# Editing a minibinder against a ParE-like toxin

The binder covers a largely hydrophobic surface of strands and neighboring helices, bordered by a charged loop. This surface belongs to a ParE-like toxin domain protein from a type II toxin-antitoxin system of Gammaproteobacteria.

Target sequence: MSGELSEAGIEVYESPVFKKALDMLCDEDVAIIEDEIDIIIANPEIGQQKRGDLSYLRVHKFSLNGQQVLLGYNWQEEKLTLHLLMKISTITPKSVARLI

Starting binder, 75 residues: GKLISKDEAYEYALKLAKEIAKQVKGNPEIVIVLHLAMVAMIEKKNEGSDLIEVDEIEKIGKIFLDAILKERKAQ

In silico complex, binder last:
């Protein structure tokens, strides 16, 4: 199910943590994540910028099958680095400990 | 306990996330994941409140630290 439309000259990188989270999703959910990535590429300032030492990080919040999801990313000079992906409703100390 | 603003609470959570990451010697992104997870939990527990107890933030940090140490012992 690839129908992704990539912008010319955009480099996209995935952190190990992001890849692990993505691997846990079914193909249908992955397609939704890819659509949200396209939204970020079209408007890189959509995510809320974090503060201090993490100011390079922006967080885009969106709905996936009725659940709020956080996508953490950095955008710099047409390079998108995908840092993390977490469902808010399933954030527990155990789930986070297993992810990292 | 001492009460602080949401902004101050999120900054304090970042400080604790850095301390936890240093103690567990995880990969470089542990701080990012921990901070966002702690903020999400703080927001869940304090919906509708402008002020947050420092003790609650510290308890949340200890819960995450204990979970990480437990997970690593099980491996």

Every structure and outcome here comes from a computational prediction, with no assay behind it. Each design edits the parent sequence, meaning the best binder so far, and is compared with it. Residues belong to the binder unless identified as the target's.

## Design 1: Ala40Gln

What happens when Ala40, in helix 2, becomes glutamine?

Prediction: Computed binding is essentially unchanged, and the parent sequence stays. Alanine only grazes target Ile91, while glutamine rests against target Ile88 and Ile91. There seems to be room here, but little reward for filling it.

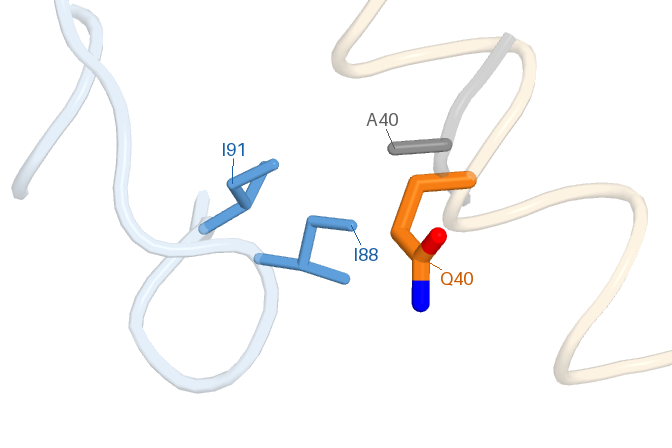
Ala40Gln beside target Ile88 and Ile91, with the old side chain gray, the new one orange and target residues blue. These views use one predicted model apiece and draw its polar contacts as dashes; the text goes by what most predictions agree on, which may be fewer bonds.

## Design 2: Ala67Glu

How does a negative charge fare at this helix 3 position?

Prediction: The calculation is indifferent, so the edit is dropped. Glutamate keeps alanine's contact with target Pro93 and reaches target Lys94, but forms no salt bridge with it.

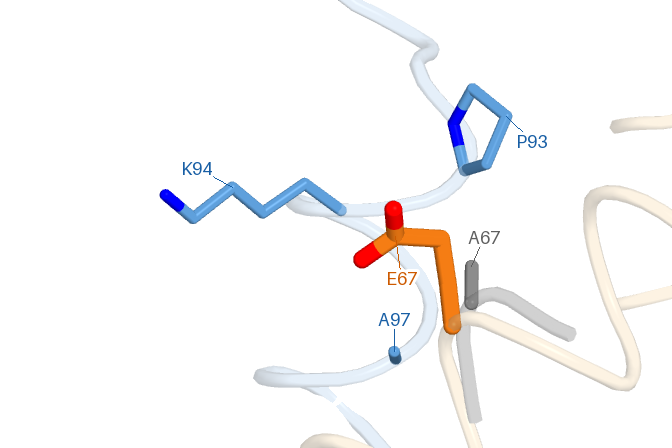
Ala67Glu with target Pro93, Lys94 and Ala97.

## Design 3: Glu29Phe/Val33Trp/Ala37Val

What follows from enlarging these helix 2 side chains?

Prediction: The design is strongly disfavored by the calculation and is discarded. In the parent sequence, Glu29 hydrogen-bonds to target His83, Val33 lies against target Leu84 and Ile100, and Ala37 sits close to the surface. The variant cannot be placed reliably. Crowding is plausible, but no single edit can be blamed.

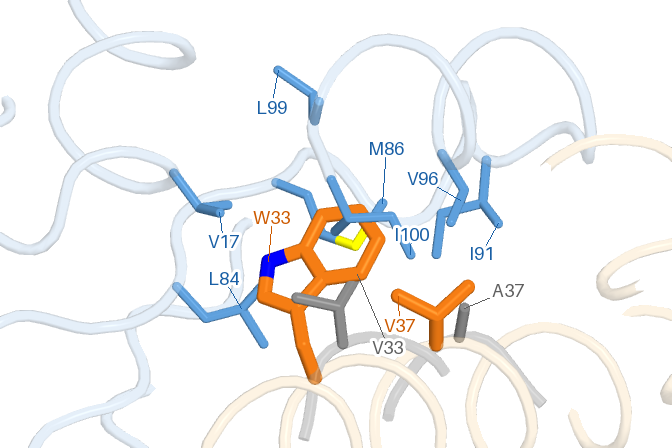
Val33Trp and Ala37Val with target residues including Leu84, Val96 and Ile100.

## Design 4: Leu36Ile

What does swapping leucine for its isomer do midway along helix 2?

Prediction: Computed binding goes up sharply, and this becomes the parent sequence. Isoleucine keeps leucine's contacts with target Leu84 and Met86 but gives up target Val59, while Glu29 settles against target Val17 and His83. Branching nearer the backbone may seat the helix better on these hydrophobic strands, though the contacts hardly explain so large a gain.

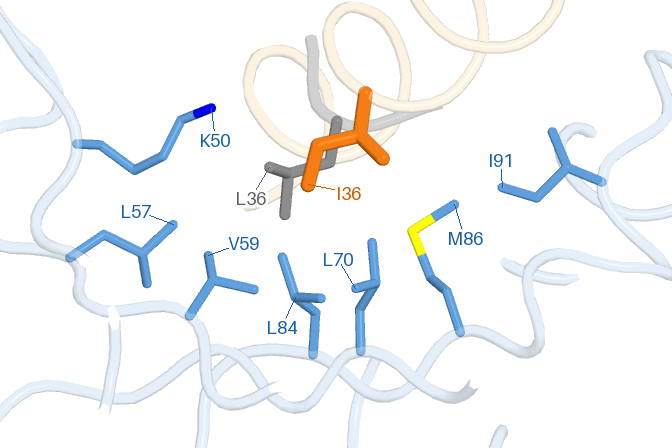
Leu36Ile with target residues including Val59, Leu84 and Met86.

## Design 5: Lys18Ile/Leu34Phe/Ile63Arg

How does the binder respond to an edit in each helix?

Prediction: The set is predicted to destabilize the complex and is dropped. Ile18 loses lysine's salt bridge to target Asp53, Phe34 adds target Val96 to its contact with target Ile100, and Arg63 still meets target Pro93. Glu29 also loses its hydrogen bond to target His83. The lost polar pairings may outweigh the extra packing.

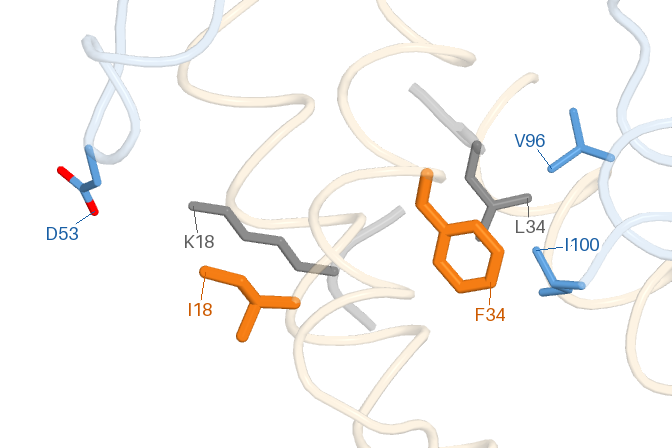
Leu34Phe and Lys18Ile with target Asp53, Val96 and Ile100.

## Design 6: Ile36Glu

What is the effect of an acid at position 36?

Prediction: Computed binding goes down, so isoleucine stays. Glutamate forms a salt bridge with target Lys50 and touches target Leu70, but abandons target Leu84 and Met86. The ion pair probably cannot repay the cost of putting a charge on a hydrophobic patch.

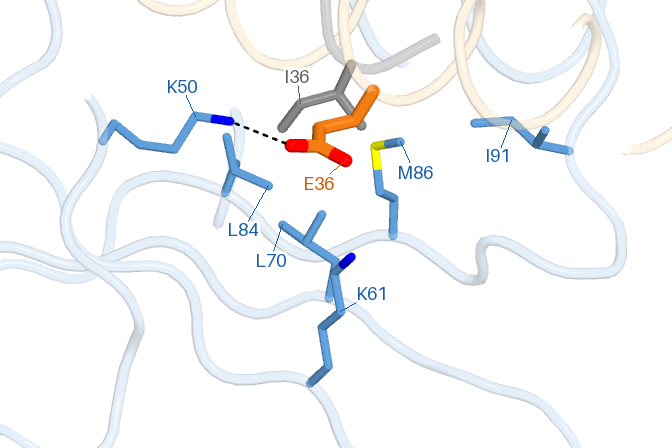
Ile36Glu with target residues including Lys50, Leu70, Leu84 and Met86.

## Design 7: Ile68Leu

How does leucine compare with isoleucine in helix 3?

Prediction: Leucine is disfavored by the calculation and is not kept. Both residues contact target Ala97 and Ile100, but Ile36 now loses target Met86 and Glu29 rearranges. Side-chain shape here may influence how the rest of the binder sits.

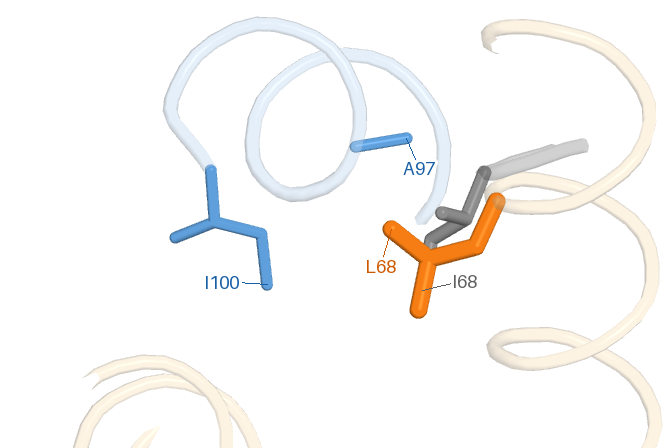
Ile68Leu with target Ala97 and Ile100.

## Design 8: Ile68Phe

What about an aromatic ring at the same position?

Prediction: Computed binding drops steeply, and Ile68 remains. Phenylalanine meets the same target residues, Ala97 and Ile100, so the contacts do not explain the loss. Together with leucine, it suggests that being hydrophobic is not enough here.

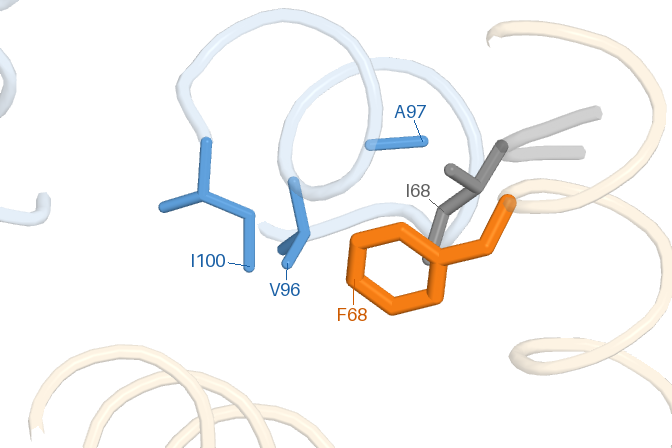
Ile68Phe with target Val96, Ala97 and Ile100.

## Design 9: His35Phe

What happens when one ring replaces another in helix 2?

Prediction: The edit is strongly disfavored by the calculation and is set aside. Histidine only brushes target Leu54, whereas phenylalanine presses against target Leu54 and Lys50. Meanwhile Ile32 loses target Leu84 and Val33 loses target Met86. In this parent sequence, the local gain may come at its neighbors' expense.

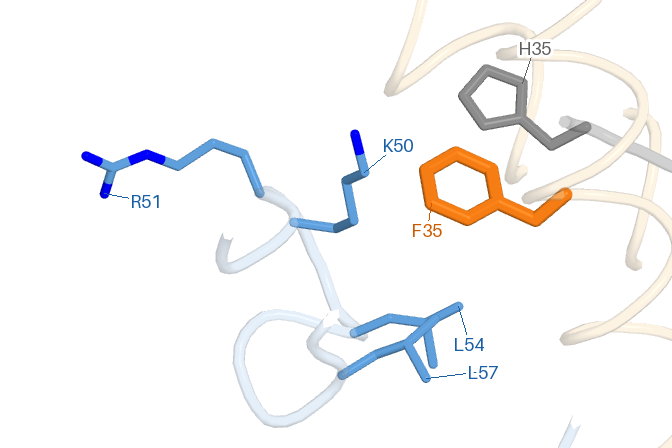
His35Phe with target Lys50, Arg51, Leu54 and Leu57.

## Design 10: Asn27Arg/Phe64Arg/Ile68Val

How do arginines in a loop and helix 3 fare alongside a smaller residue 68?

Prediction: They are predicted to destabilize the complex severely, and none is kept. Asn27 originally skims target Pro16 and Val17, Phe64 covers target Pro93 and Val96, and Ile68 meets target Ala97 and Ile100. No dependable binding arrangement emerges for the variant, perhaps because helix 3 loses much of its hydrophobic face.

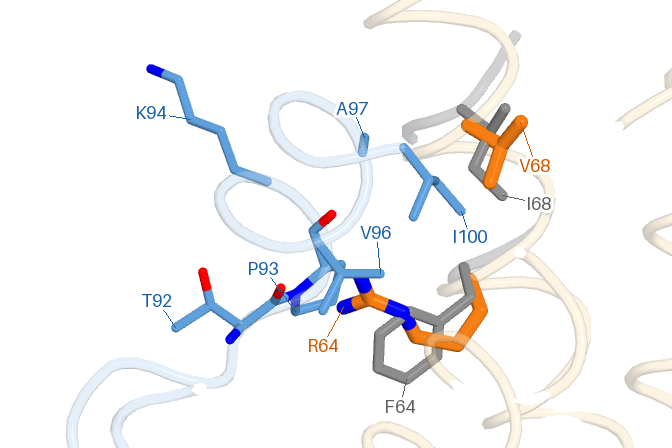
Phe64Arg and Ile68Val, laid onto the parent sequence's pose, with target residues including Pro93, Val96, Ala97 and Ile100.

## Design 11: Glu29Met/Ala37Gly/Ile68Ala

What comes of removing a charge and trimming side chains in helices 2 and 3?

Prediction: Computed binding falls a long way, so the parent sequence stands. Met29 touches target His83 without glutamate's hydrogen bond, and Ala68 scarcely reaches target Ala97 and Ile100. Gly37, like alanine, makes only glancing contact, and glycine tends to weaken helices. Any of these could contribute.

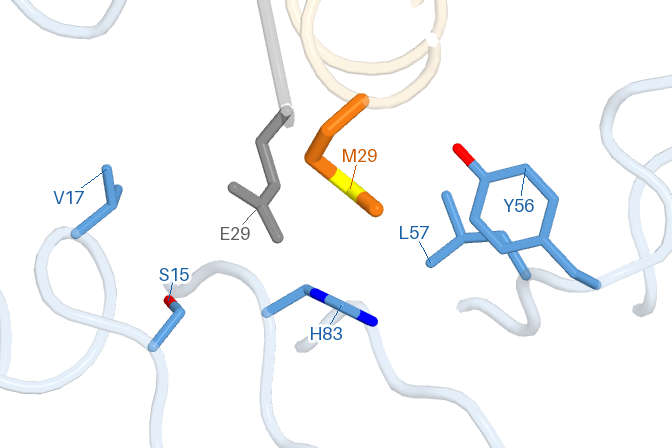
Glu29Met with target residues including Ser15, Val17 and His83.

## Design 12: Val24Ile/Ile63Asp

What do a larger residue in helix 1 and an acid in helix 3 do together?

Prediction: The pair is favored by the calculation, and both edits carry forward. Residue 24 has no lasting target contact before or after, and Asp63 meets target Pro93 as isoleucine does. The binder shifts, moving Ile32 from target Leu84 to His83 and Val33 from target Met86 to Val17. Repositioning may explain the gain, but neither edit is isolated.

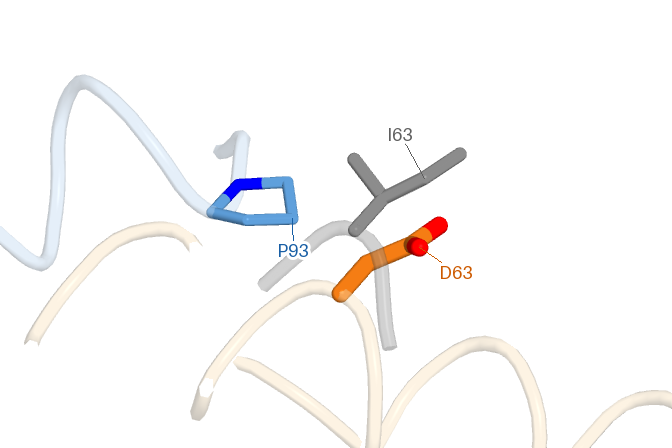
Ile63Asp with target Pro93.

## Design 13: His35Phe/Val39Thr/Met41Tyr

How does phenylalanine at 35 fare with further helix 2 edits?

Prediction: The combination is predicted to stabilize the complex and becomes the parent sequence. Phe35 covers target Lys50, Leu54 and Leu57, where histidine makes little contact. Thr39 turns valine's nonpolar contact with target Lys50 into a hydrogen bond. Tyr41 keeps methionine's contacts with target Thr92 and Pro93 and adds target Ile91, whose backbone now hydrogen-bonds to binder Lys44. His35Phe alone is disfavored in Design 9, so the shifted pose or the accompanying edits probably matter.

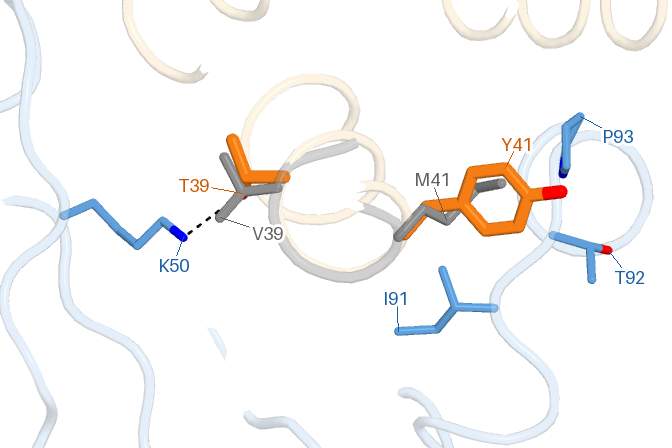
Met41Tyr and Val39Thr with target Lys50, Ile91, Thr92 and Pro93.

## Design 14: Glu11Arg/Leu34Ile/Phe64Arg

What results from arginines in helices 1 and 3, plus isoleucine in helix 2?

Prediction: Computed binding goes down markedly, and the edits are discarded. Arg11 loses glutamate's hydrogen bond to the backbone of target Gly52, while Ile34 firms up a faint contact with target Ile100. Arg64 hydrogen-bonds to the backbone of target Thr92, Pro93 and Ser95 but loses phenylalanine's contact with target Val96. The salt bridge from Lys18 to target Asp53 also breaks. The new hydrogen bonds apparently cannot offset these losses.

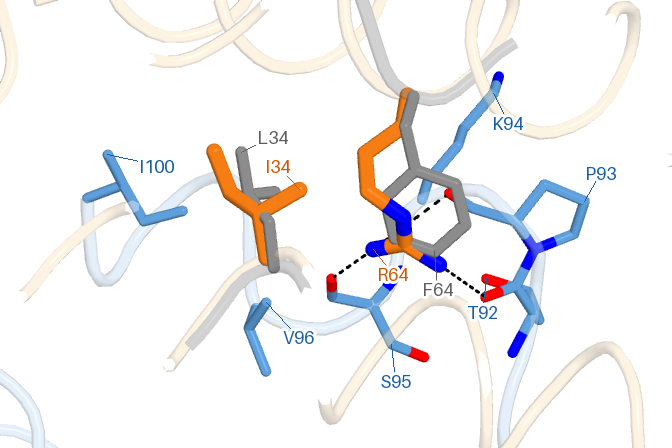
Phe64Arg and Leu34Ile with target residues including Thr92, Pro93, Ser95, Val96 and Ile100.

## Design 15: Lys18Arg

What does exchanging one base for another do in helix 1?

Prediction: Computed binding holds about level, and lysine stays. Either side chain forms a salt bridge with target Asp53, suggesting that charge matters more than shape here.

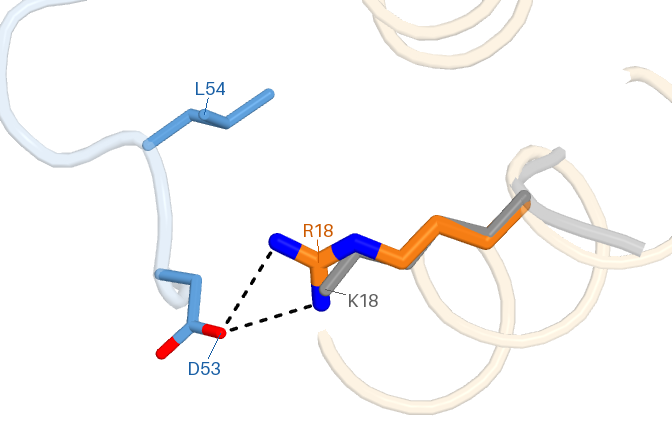
Lys18Arg with target Asp53 and Leu54.

## Design 16: Phe35Leu/Lys44Phe/Ala67Trp

How does relocating aromatic rings across helices 2 and 3 affect the design?

Prediction: It is disfavored by the calculation, leaving the parent sequence in place. Leu35 keeps target Leu54 but loses target Lys50 and Leu57. Phe44 cannot make lysine's hydrogen bonds to the backbone of target Ile88, Ser89 and Ile91. Trp67 adds target Lys94 to its contact with target Pro93, which seemingly does not compensate.

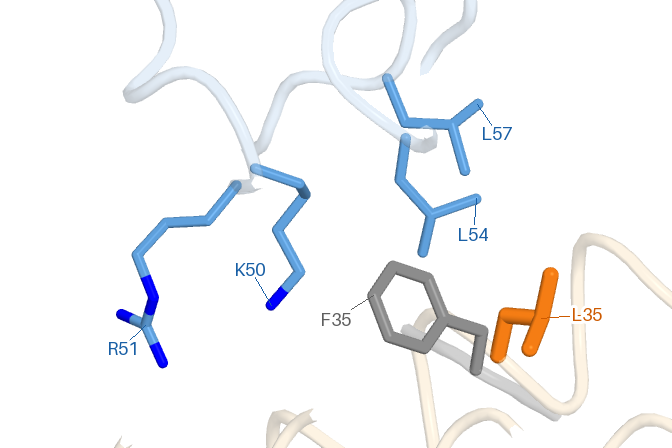
Phe35Leu with target Lys50, Arg51, Leu54 and Leu57.

## Design 17: Tyr10Glu

What happens when this helix 1 tyrosine becomes an acid?

Prediction: Computed binding goes up, and the edit joins the parent sequence. Tyrosine has no persistent target contact, whereas glutamate forms a salt bridge with target Lys50 and a hydrogen bond to the backbone of target Arg51. Glu11 also pairs with target Arg51, although Thr39 and Glu43 release target Lys50. An acidic patch appears to suit this basic stretch of loop.

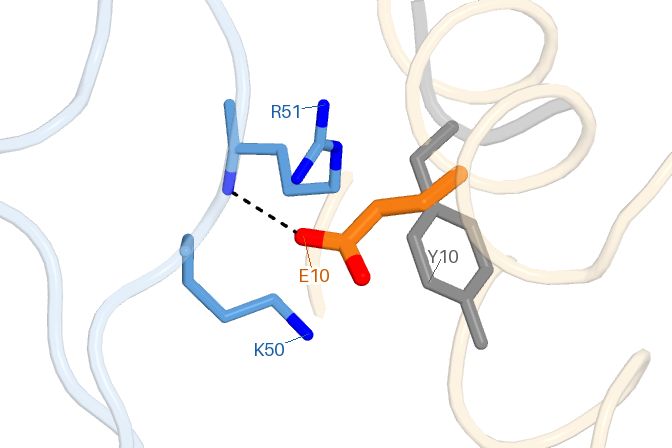
Tyr10Glu with target Lys50 and Arg51.

## Design 18: Glu71Tyr

How does tyrosine compare with glutamate near the end of helix 3?

Prediction: The calculation shows no clear preference, so Glu71 stays. Both lie against target Ala97 and Arg98, suggesting that this contact does not depend on charge.

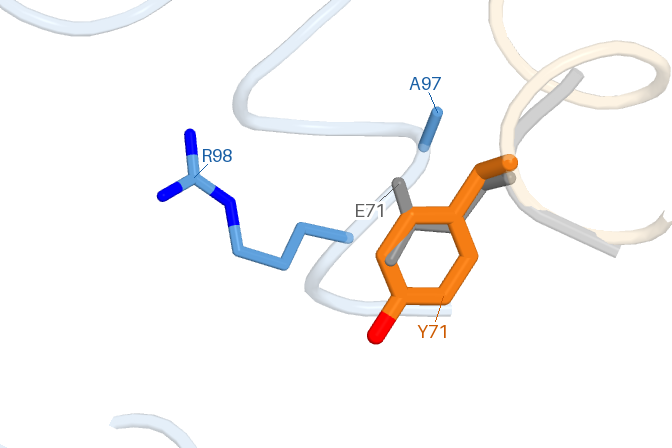
Glu71Tyr with target Ala97 and Arg98.

## Design 19: Ala40Gln

What does glutamine at 40 do in the current parent sequence?

Prediction: Computed binding again stays about the same, and alanine is retained. Where alanine only grazes the surface, glutamine hydrogen-bonds to target Lys61 and contacts target Leu70, Ile88 and Ile91. However, Tyr41 loses target Ile91 and Lys44 loses its bond to target Ser89, so gains and losses may cancel.

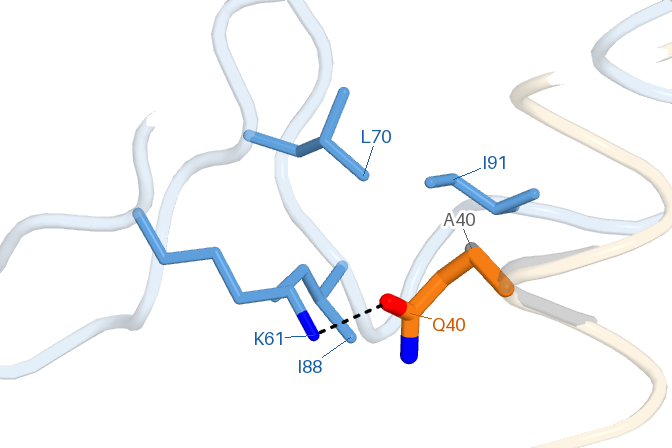
Ala40Gln with target Lys61, Leu70, Ile88 and Ile91.

## The resulting binder

Design 17 is the best overall, carrying Tyr10Glu/Val24Ile/His35Phe/Leu36Ile/Val39Thr/Met41Tyr/Ile63Asp. Its computed binding is far above the starting binder's, and its interface is predicted with confidence.

Final sequence: GKLISKDEAEEYALKLAKEIAKQIKGNPEIVIVLFIAMTAYIEKKNEGSDLIEVDEIEKIGKDFLDAILKERKAQ

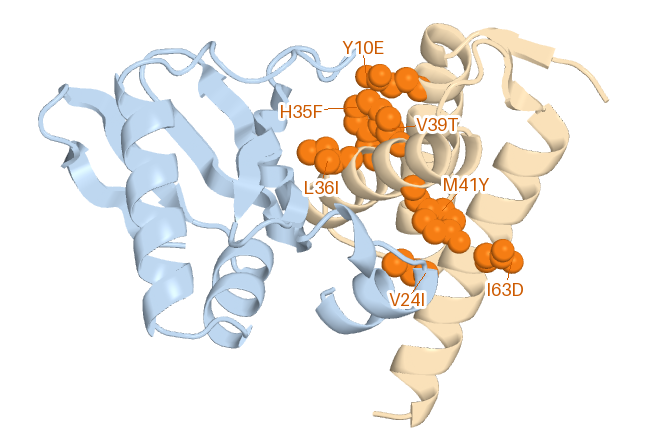
The whole final complex, with the target pale blue, the binder pale orange and side chains that differ from the start as orange spheres.

## What this target wants from a binder

The predictions favor a closely fitted hydrophobic center. Ile36 sits on target Val59, Leu70 and Leu84, flanked by Ile32 and Val33. In helix 3, Phe64 covers target Pro93 and Val96, while Ile68 meets target Ala97 and Ile100. Phe35 and Tyr41 extend this surface, but are favored only as part of a combination.

Around that center, the predictions favor complementary polar groups: acids at 7, 10 and 11 facing target Lys50 and Arg51, and a base at 18 for target Asp53. The favored designs also keep Glu29 for target His83 and Lys44 for the target backbone around Ile91. Positions 40, 67 and 71 tolerate the polar replacements tried, without benefit.

The calculations argue against an acid at 36 and against replacing Ile68, even with leucine. Combinations that put arginine at 64, add bulk at 29, 33 and 37, or strip away the polar pairings are also disfavored. Extra contacts alone do not ensure better computed binding, so each edit needs judging in the sequence that will carry it.